# Reshaping a minibinder against a Bacteroides DUF4891 protein

The surface covered by the binder ran along a strand of the target, a DUF4891 domain-containing protein from Bacteroides, and spread over nearby loops and helices, mixing greasy side chains with lysines and arginines.

Target sequence: MKAFLPLLLSFFFIISCQQHKEATISPIDEEDELQEEADSLPRATAIFWLDKYHMKELKKDDVLTFRTAKAKVIIRNDGTIELLSFVEQQSGNAQRYIRYRLKDFKVKKILMDNGYINPGEQYVQLRYIPALARRVK

Starting binder: NEDDIKAAVEAVEIMKEAVDEVLEEHPKLDEEFKKRLRKKLEEKIKERGVKNPYMLRVLKELLKEVLEVVGSQGIFGQDQQ

Predicted structure:
């Protein structure tokens, strides 16, 4: 089964794949698997996409799903992000990979200019692919 | 296999393009953004003739991830090329 499908159920659905008669891409029911901490405000989230520079390091059995790490960071005025700590313990691979991806990550200027993301110390969600965390050194 | 990984990378590039274009048109992370993103993605799938079932499934999962990030006022950043 392919690594971008997180569950065996996805594998079974592929077996019965439809032609291109699908009219639209429908979202599935939203549900945050995040623990509902007592934080009532939306929390900024960064996504570390799969990129072409690391695809050669993946193995065909790798599951390419996302995982979320909640972290305390400083977002600087130039959009760079300094990691202060993780809320929950993360594996050594996850910590190394997240720090690696943060080195060249910048919040998009348009989001900061419009006030959606503000600089300063805050909790954020960092979404990454664990398979890459295991492979990229 | 290599073909599947290549399809996944292409799906990511399509999604990045769609997000960037919608942000330029509508620089707000709200319900209208979500609506525009769904529409833009459908347009790109049609324009590029995406028919690979695995690639379509990856795009669906990526859309789910982006829509969740929009709900949390996501941080769409520029990482290494």
């Amino acid at each position: 089964m392919k690594a971008f499908l997180p569950l065996l159920l996805s594998f079974f659905f592929i077996i019965s794949c439809q032609q291109h008669k699908e009219a639209t891409i429908s979202p599935i029911d939203e549900e945050d698997e995040l623990q509902e901490e007592a934080d009532s405000l939306p929390r900024a989230t960064a996504i570390f996409w799969l990129d072409k520079y690391h695809m050669k390091e993946l193995k065909k059995d790798d599951v390419l799903t996302f995982r979320t790490a909640k972290a305390k960071v400083i977002i600087r005025n130039d959009g760079t992000i300094e990691l202060l700590s993780f809320v929950e313990q993360q594996s050594g691979n996850a910590q190394r990979y997240i720090r690696y991806r943060l080195k060249d990550f910048k919040v998009k200027k348009i989001l900061m200019d419009n006030g959606y993301i503000n600089p300063g110390e805050q909790y954020v969600q960092l979404r990454y692919i664990p398979a890459l965390a295991r492979r990229v050194k | 296999n290599e073909d599947d990984i290549k399809a996944a990378v292409e799906a990511v590039e399509i999604m990045k393009e769609a997000v960037d274009e919608v942000l330029e048109e509508h620089p707000k992370l709200d319900e209208e953004f979500k609506k525009r993103l769904r529409k833009k993605l459908e347009e790109k799938i049609k324009e590029r003739g995406v028919k690979n079932p695995y690639m379509l499934r990856v795009l669906k999962e990526l859309l789910k991830e982006v829509l969740e990030v929009v709900g949390s006022q996501g941080i769409f950043g520029q990482d290494q090329q």

The 81-residue binder laid helices 1 and 3 around target W49 and ran its C-terminal tail past target K106 and K108. All structures and binding outcomes here were computed predictions, not experimental measurements. Each trial mutated the best binder so far, called the reference, which changed only when a variant outranked it.

## Trial 1: Q78→E

Q78→E, in the tail, left the ranking essentially unchanged. The glutamate kept the backbone hydrogen bond to target K106 and added a salt bridge to K108. That lysine already paired with binder D20, so another acid may have had little to offer.

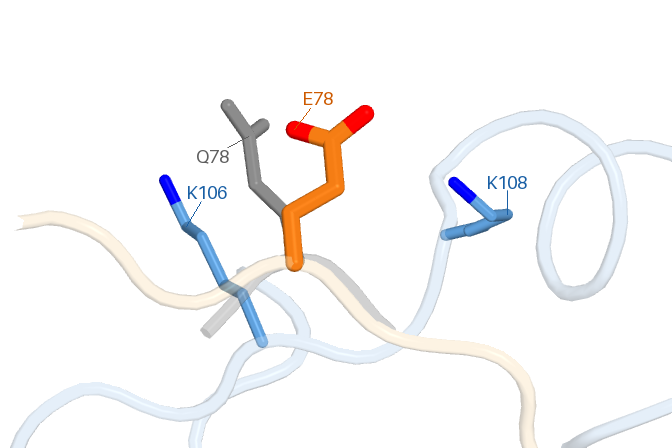
Q78→E beside target K106 and K108, with the old side chain gray, the new one orange and target residues blue. Only one of the repeated predictions is pictured each time, with dashes for its possible hydrogen bonds; some don't hold up in repeat predictions, and the text doesn't count them.

## Trial 2: A8→M/D20→L

A8→M/D20→L, both in helix 1, ranked far worse. A8 had grazed target L50, and D20 had formed the salt bridge to target K108. The variant could not be placed reliably, leaving no new contacts to inspect. Crowding by methionine and loss of the charge pair were both plausible causes.

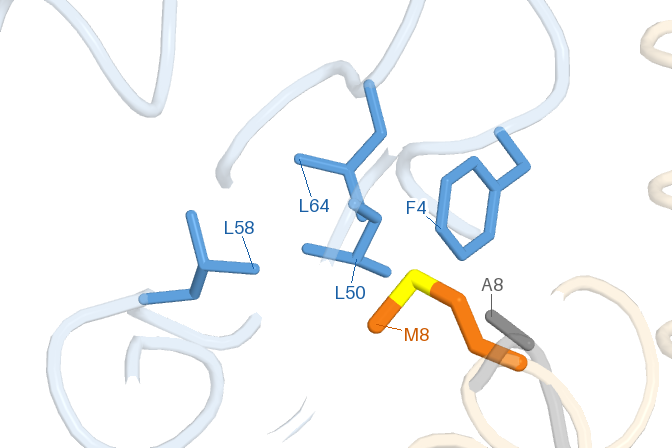
A8→M overlaid on the earlier pose, with target F4, L50, L58 and L64.

## Trial 3: K28→H

K28→H, in the loop after helix 1, ranked level with the reference. Histidine lay against target Y116 as lysine had, and also hydrogen-bonded to it, as did the backbone of binder L29. Such bonds may merely have replaced bonds to water.

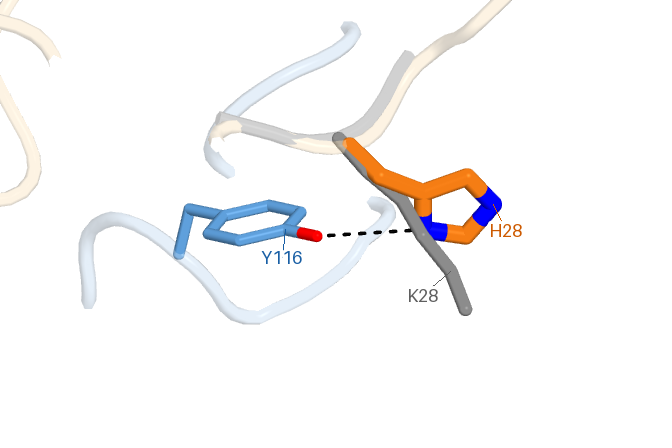
K28→H beside target Y116.

## Trial 4: P27→G/Q80→N

The loop and tail mutations P27→G/Q80→N were computed to be neutral. Position 27 traded packing against target I110 for a backbone hydrogen bond to N114, while the shorter N80 almost lost touch with target D104. The binder shifted, its E65 moving from target F66 to F13.

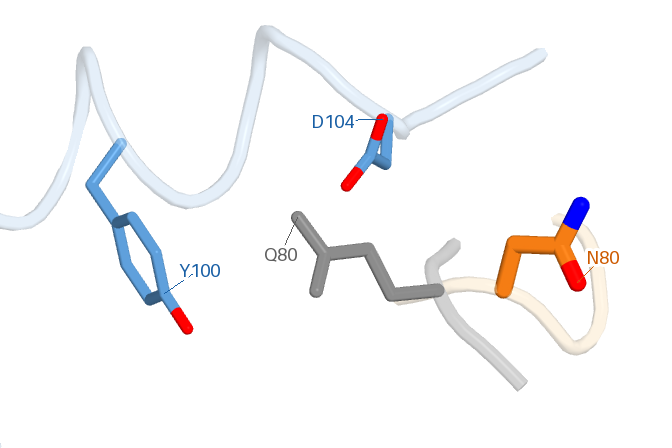
Q80→N with target Y100 and D104.

## Trial 5: Q73→R

Q73→R, at the end of helix 3, made no appreciable difference in silico. Glutamine had rested on target P42, whereas arginine only brushed that residue and its surroundings, suggesting that this contact mattered little here.

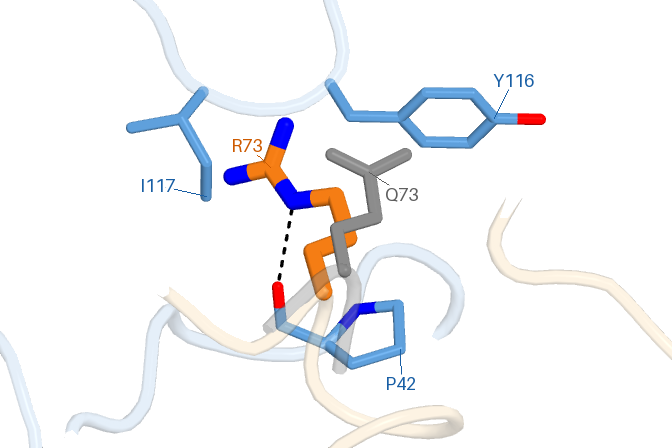
Q73→R with target P42, Y116 and I117.

## Trial 6: G77→L

G77→L, in the tail, ranked far better and became the reference. Glycine had only skimmed the target loop from F105 to K108; leucine packed against W49 and K108. A branched hydrocarbon suits both an indole ring and the aliphatic stem of lysine, so added nonpolar burial was a likely reason.

The effects reached further. Binder D4 met target K60, binder Y54 hydrogen-bonded to that lysine's backbone, and the backbone of binder L29 bonded to target Y116. Binder I75 and F76 gave up some packing.

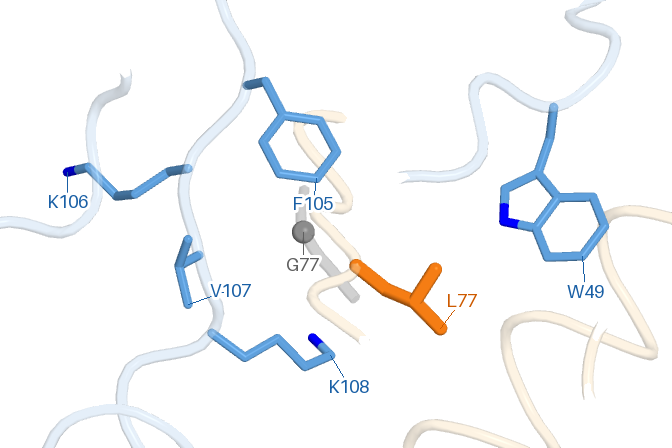
G77→L with target W49 and F105 through K108.

## Trial 7: K16→R/Q73→M

K16→R/Q73→M underperformed the new reference in silico. In helix 1, K16 had lain against target W49, but arginine found no stable partner. M73 retained the contact with target P42. The lost tryptophan packing looked the likelier cause, although neither mutation was tested alone.

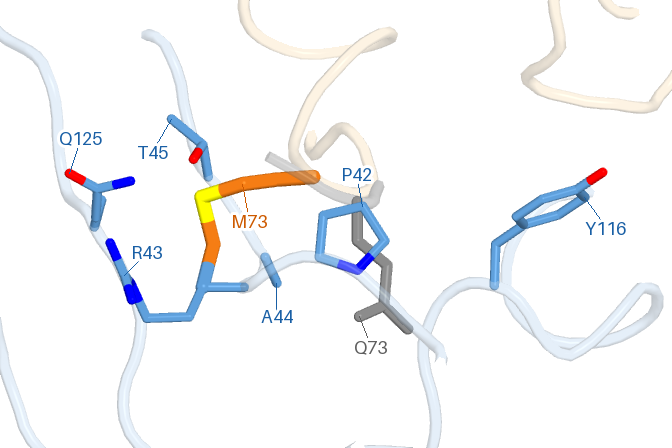
Q73→M with target P42 through T45, Y116 and Q125.

## Trial 8: D20→T/Q80→R

D20→T/Q80→R was computed to be unfavorable. Neutral threonine could not keep the salt bridge to target K108, and R80, like the glutamine before it, scarcely reached target D104. Both variants lacking D20 had fared poorly, which hinted that its charge mattered, though each carried another mutation.

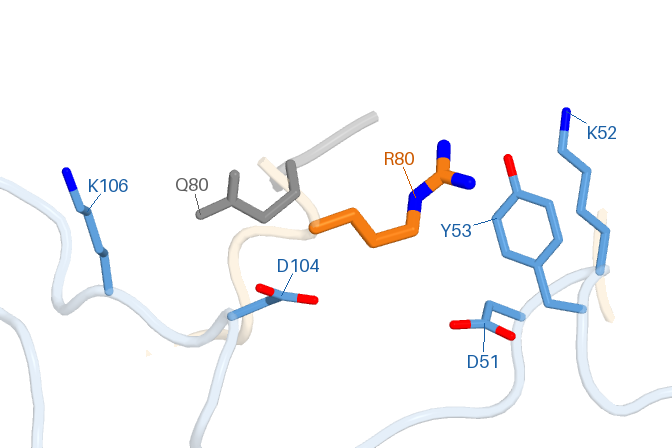
Q80→R with target D51, K52, Y53, D104 and K106.

## Trial 9: Q73→L

Q73→L ranked worse. The side chain left target P42 for Y116, the binder shifted, and its F76 regained contact with target K108. Leucine against tyrosine is reasonable chemistry, and the contacts did not explain the decline.

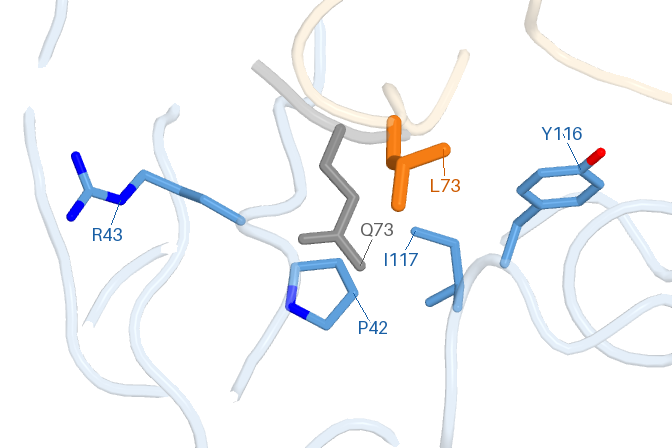
Q73→L with target P42, R43, Y116 and I117.

## Trial 10: L62→F/L77→D

L62→F/L77→D underperformed by a wide margin in silico. In helix 3, F62 kept target W49 and added F66, but D77 abandoned target W49 and K108 for F105. The binder moved, and its D4 and Y54 lost target K60. Putting a carboxylate where leucine had made nonpolar contacts probably hurt, but the phenylalanine's share could not be separated.

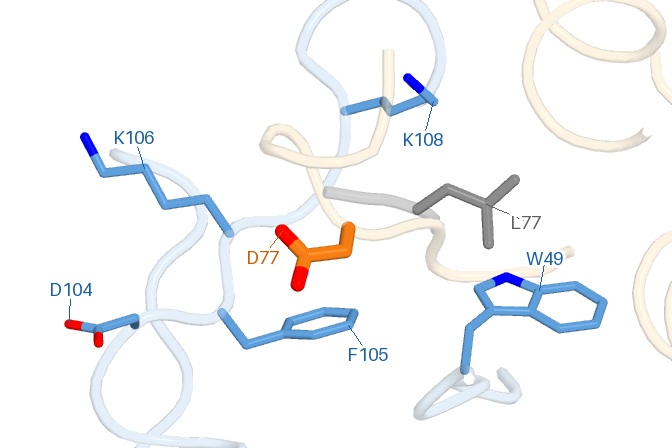
L77→D with target W49, D104, F105, K106 and K108.

## Trial 11: Q80→M

Q80→M, near the tail's tip, ranked worse. Glutamine's glancing contact with target D104 gave way to no lasting contact at all, and as the binder shifted, its Q73 left target P42. The methionine may have been a greasy group with nowhere to settle.

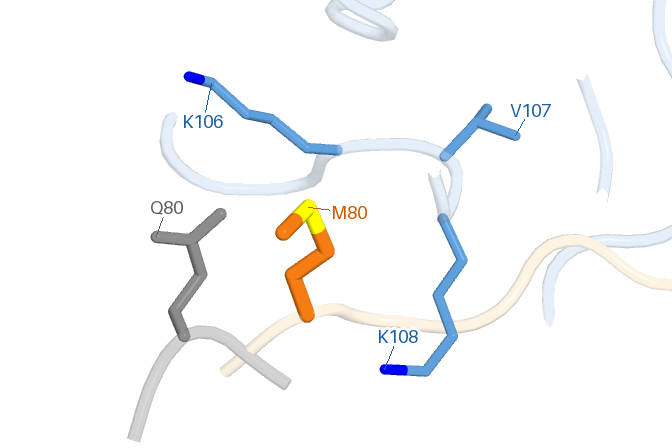
Q80→M, with the old binder overlaid on the new pose, near target K106, V107 and K108.

## Trial 12: A8→V/E61→K

The helix mutations A8→V/E61→K were computed to be unfavorable. Valine pressed on target L50 and V63, which alanine had only grazed, while binder I5 lost target L58. K61 lay against target L64 as glutamate had. Either bulk at position 8 or the charge reversal could have been responsible.

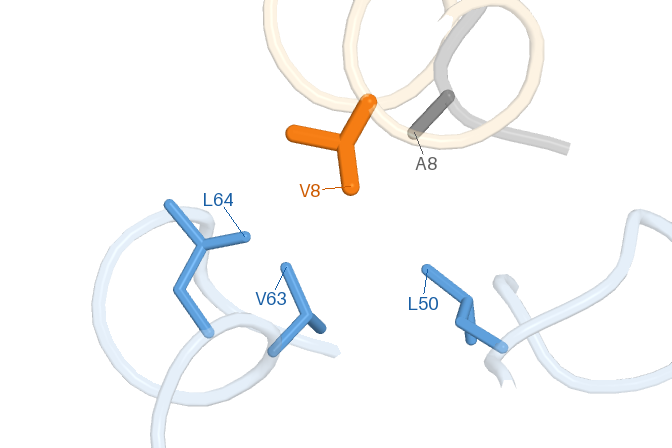
A8→V with target L50, V63 and L64.

## Trial 13: P27→Y

With P27→Y, the ranking held about steady. Tyrosine kept the loop's contact with target I110 and extended to N114. The binder shifted, bringing its F76 onto target I47 and its L77 onto target A44 and T45, but losing packing with target L111 and P42. Gains and losses apparently cancelled.

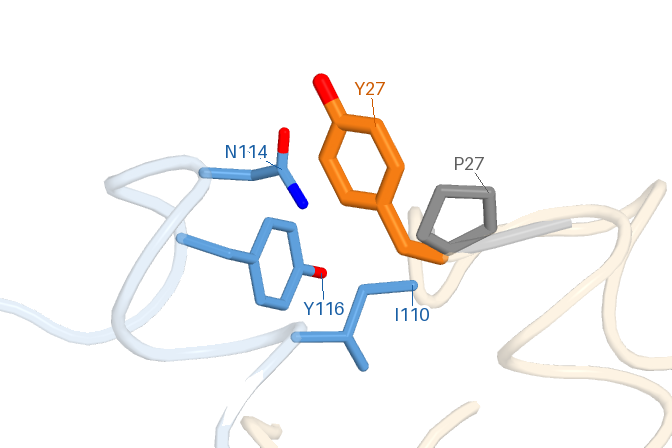
P27→Y with target I110, N114 and Y116.

## Trial 14: V9→Y/L62→Y

V9→Y/L62→Y outperformed the reference in silico and was carried forward alongside L77. In helix 1, Y9 kept target K52 and M55 and exchanged L50 for D51. In helix 3, Y62 kept target W49, added V63 and F66, and hydrogen-bonded to the V63 backbone. Binder M15 also settled against target W49.

Tyrosine seemed well suited to position 62, offering a ring for aromatic neighbors and a hydroxyl for the main chain. Still, the credit belonged to the pair.

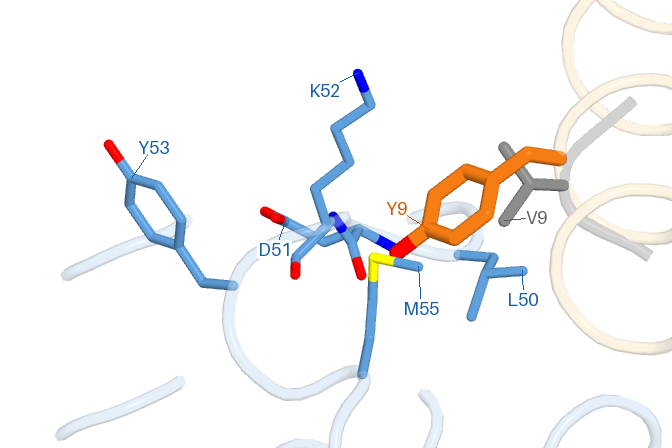
V9→Y with target L50 through Y53 and M55.

## Trial 15: Q80→N

Q80→N, this time alone, ranked about the same. In the new reference, Q80 lay against target K106 and made a backbone-to-backbone hydrogen bond with it. Asparagine preserved both and also touched target K108, while binder A8 lost target V63. A main-chain interaction would be expected to tolerate so conservative a change.

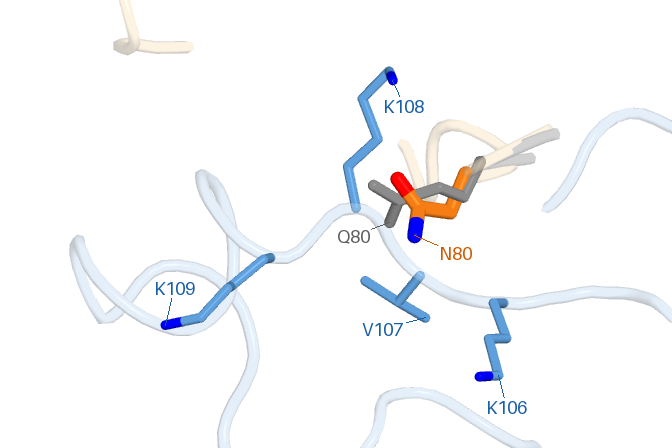
Q80→N with target K106 through K109.

## Trial 16: V69→I

V69→I, in helix 3, was neutral in silico. Valine sat on target T45, and the longer isoleucine reached I47 on the same strand as well. The extra burial was presumably too small to matter.

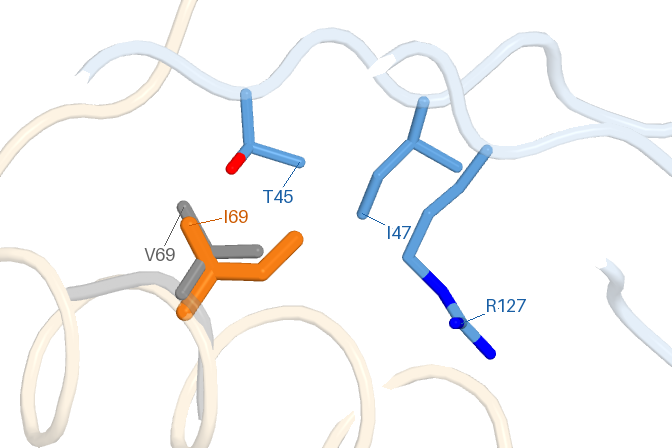
V69→I with target T45, I47 and R127.

## Trial 17: Y54→R

Y54→R, also in helix 3, ranked far worse. Tyrosine had rested against target K60 and hydrogen-bonded to its backbone; arginine held no consistent contact. Binder D4 lost its packing and salt bridge with K60 too, and binder A8 left target V63. Removing the ring and placing a positive charge near a lysine probably loosened this end of the interface.

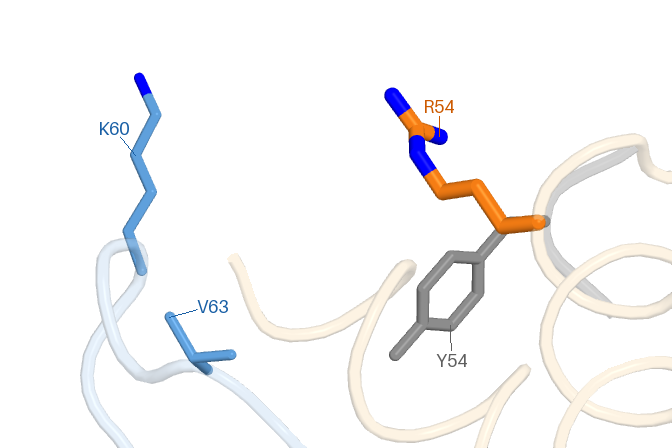
Y54→R with target K60 and V63.

## The final design: V9→Y/L62→Y/G77→L

The best design was that of trial 14. It ranked far better than the start, and its interface was predicted with confidence.

Final binder: NEDDIKAAYEAVEIMKEAVDEVLEEHPKLDEEFKKRLRKKLEEKIKERGVKNPYMLRVLKEYLKEVLEVVGSQGIFLQDQQ

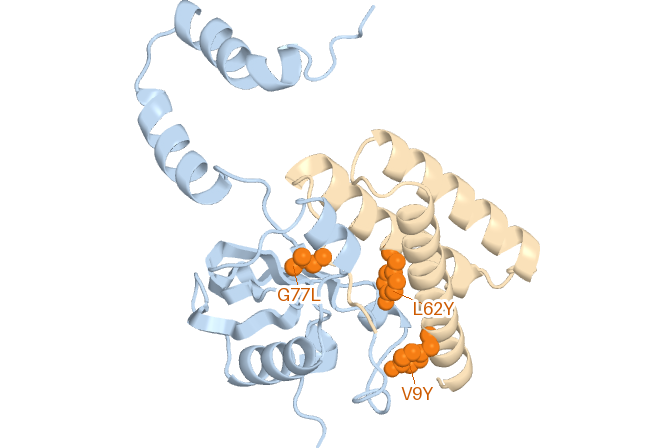
The final complex, with the target pale blue, the binder pale orange and the side chains that differ from the start as orange spheres.

## What the target wanted

The predictions favored a hydrophobic side chain at binder position 77, the only place where a lone mutation improved the ranking. Its partners varied: L77 first met target W49 and K108, but ended among target A44, T45, A46, F105, V107 and I117, where binder I75 had begun. Backbone hydrogen bonds to target T45, K106 and K108 held the tail alongside.

On the helices, the models favored tyrosine at 54 against target K60, and tyrosines at 9 and 62 taken together. Binder V12, M15, K16, Y62 and V66 surrounded target W49, while the acids D4, D20 and E65 paired with target K60, K108 and R127. Extra contacts from binder positions 27, 28, 69 and 78 brought no clear computed benefit.

The predictions argued most directly against arginine at 54, leucine at 73 and methionine at 80. On the weaker evidence of paired mutations, they also discouraged enlarging A8, replacing K16 or D20, and putting an acid at 77.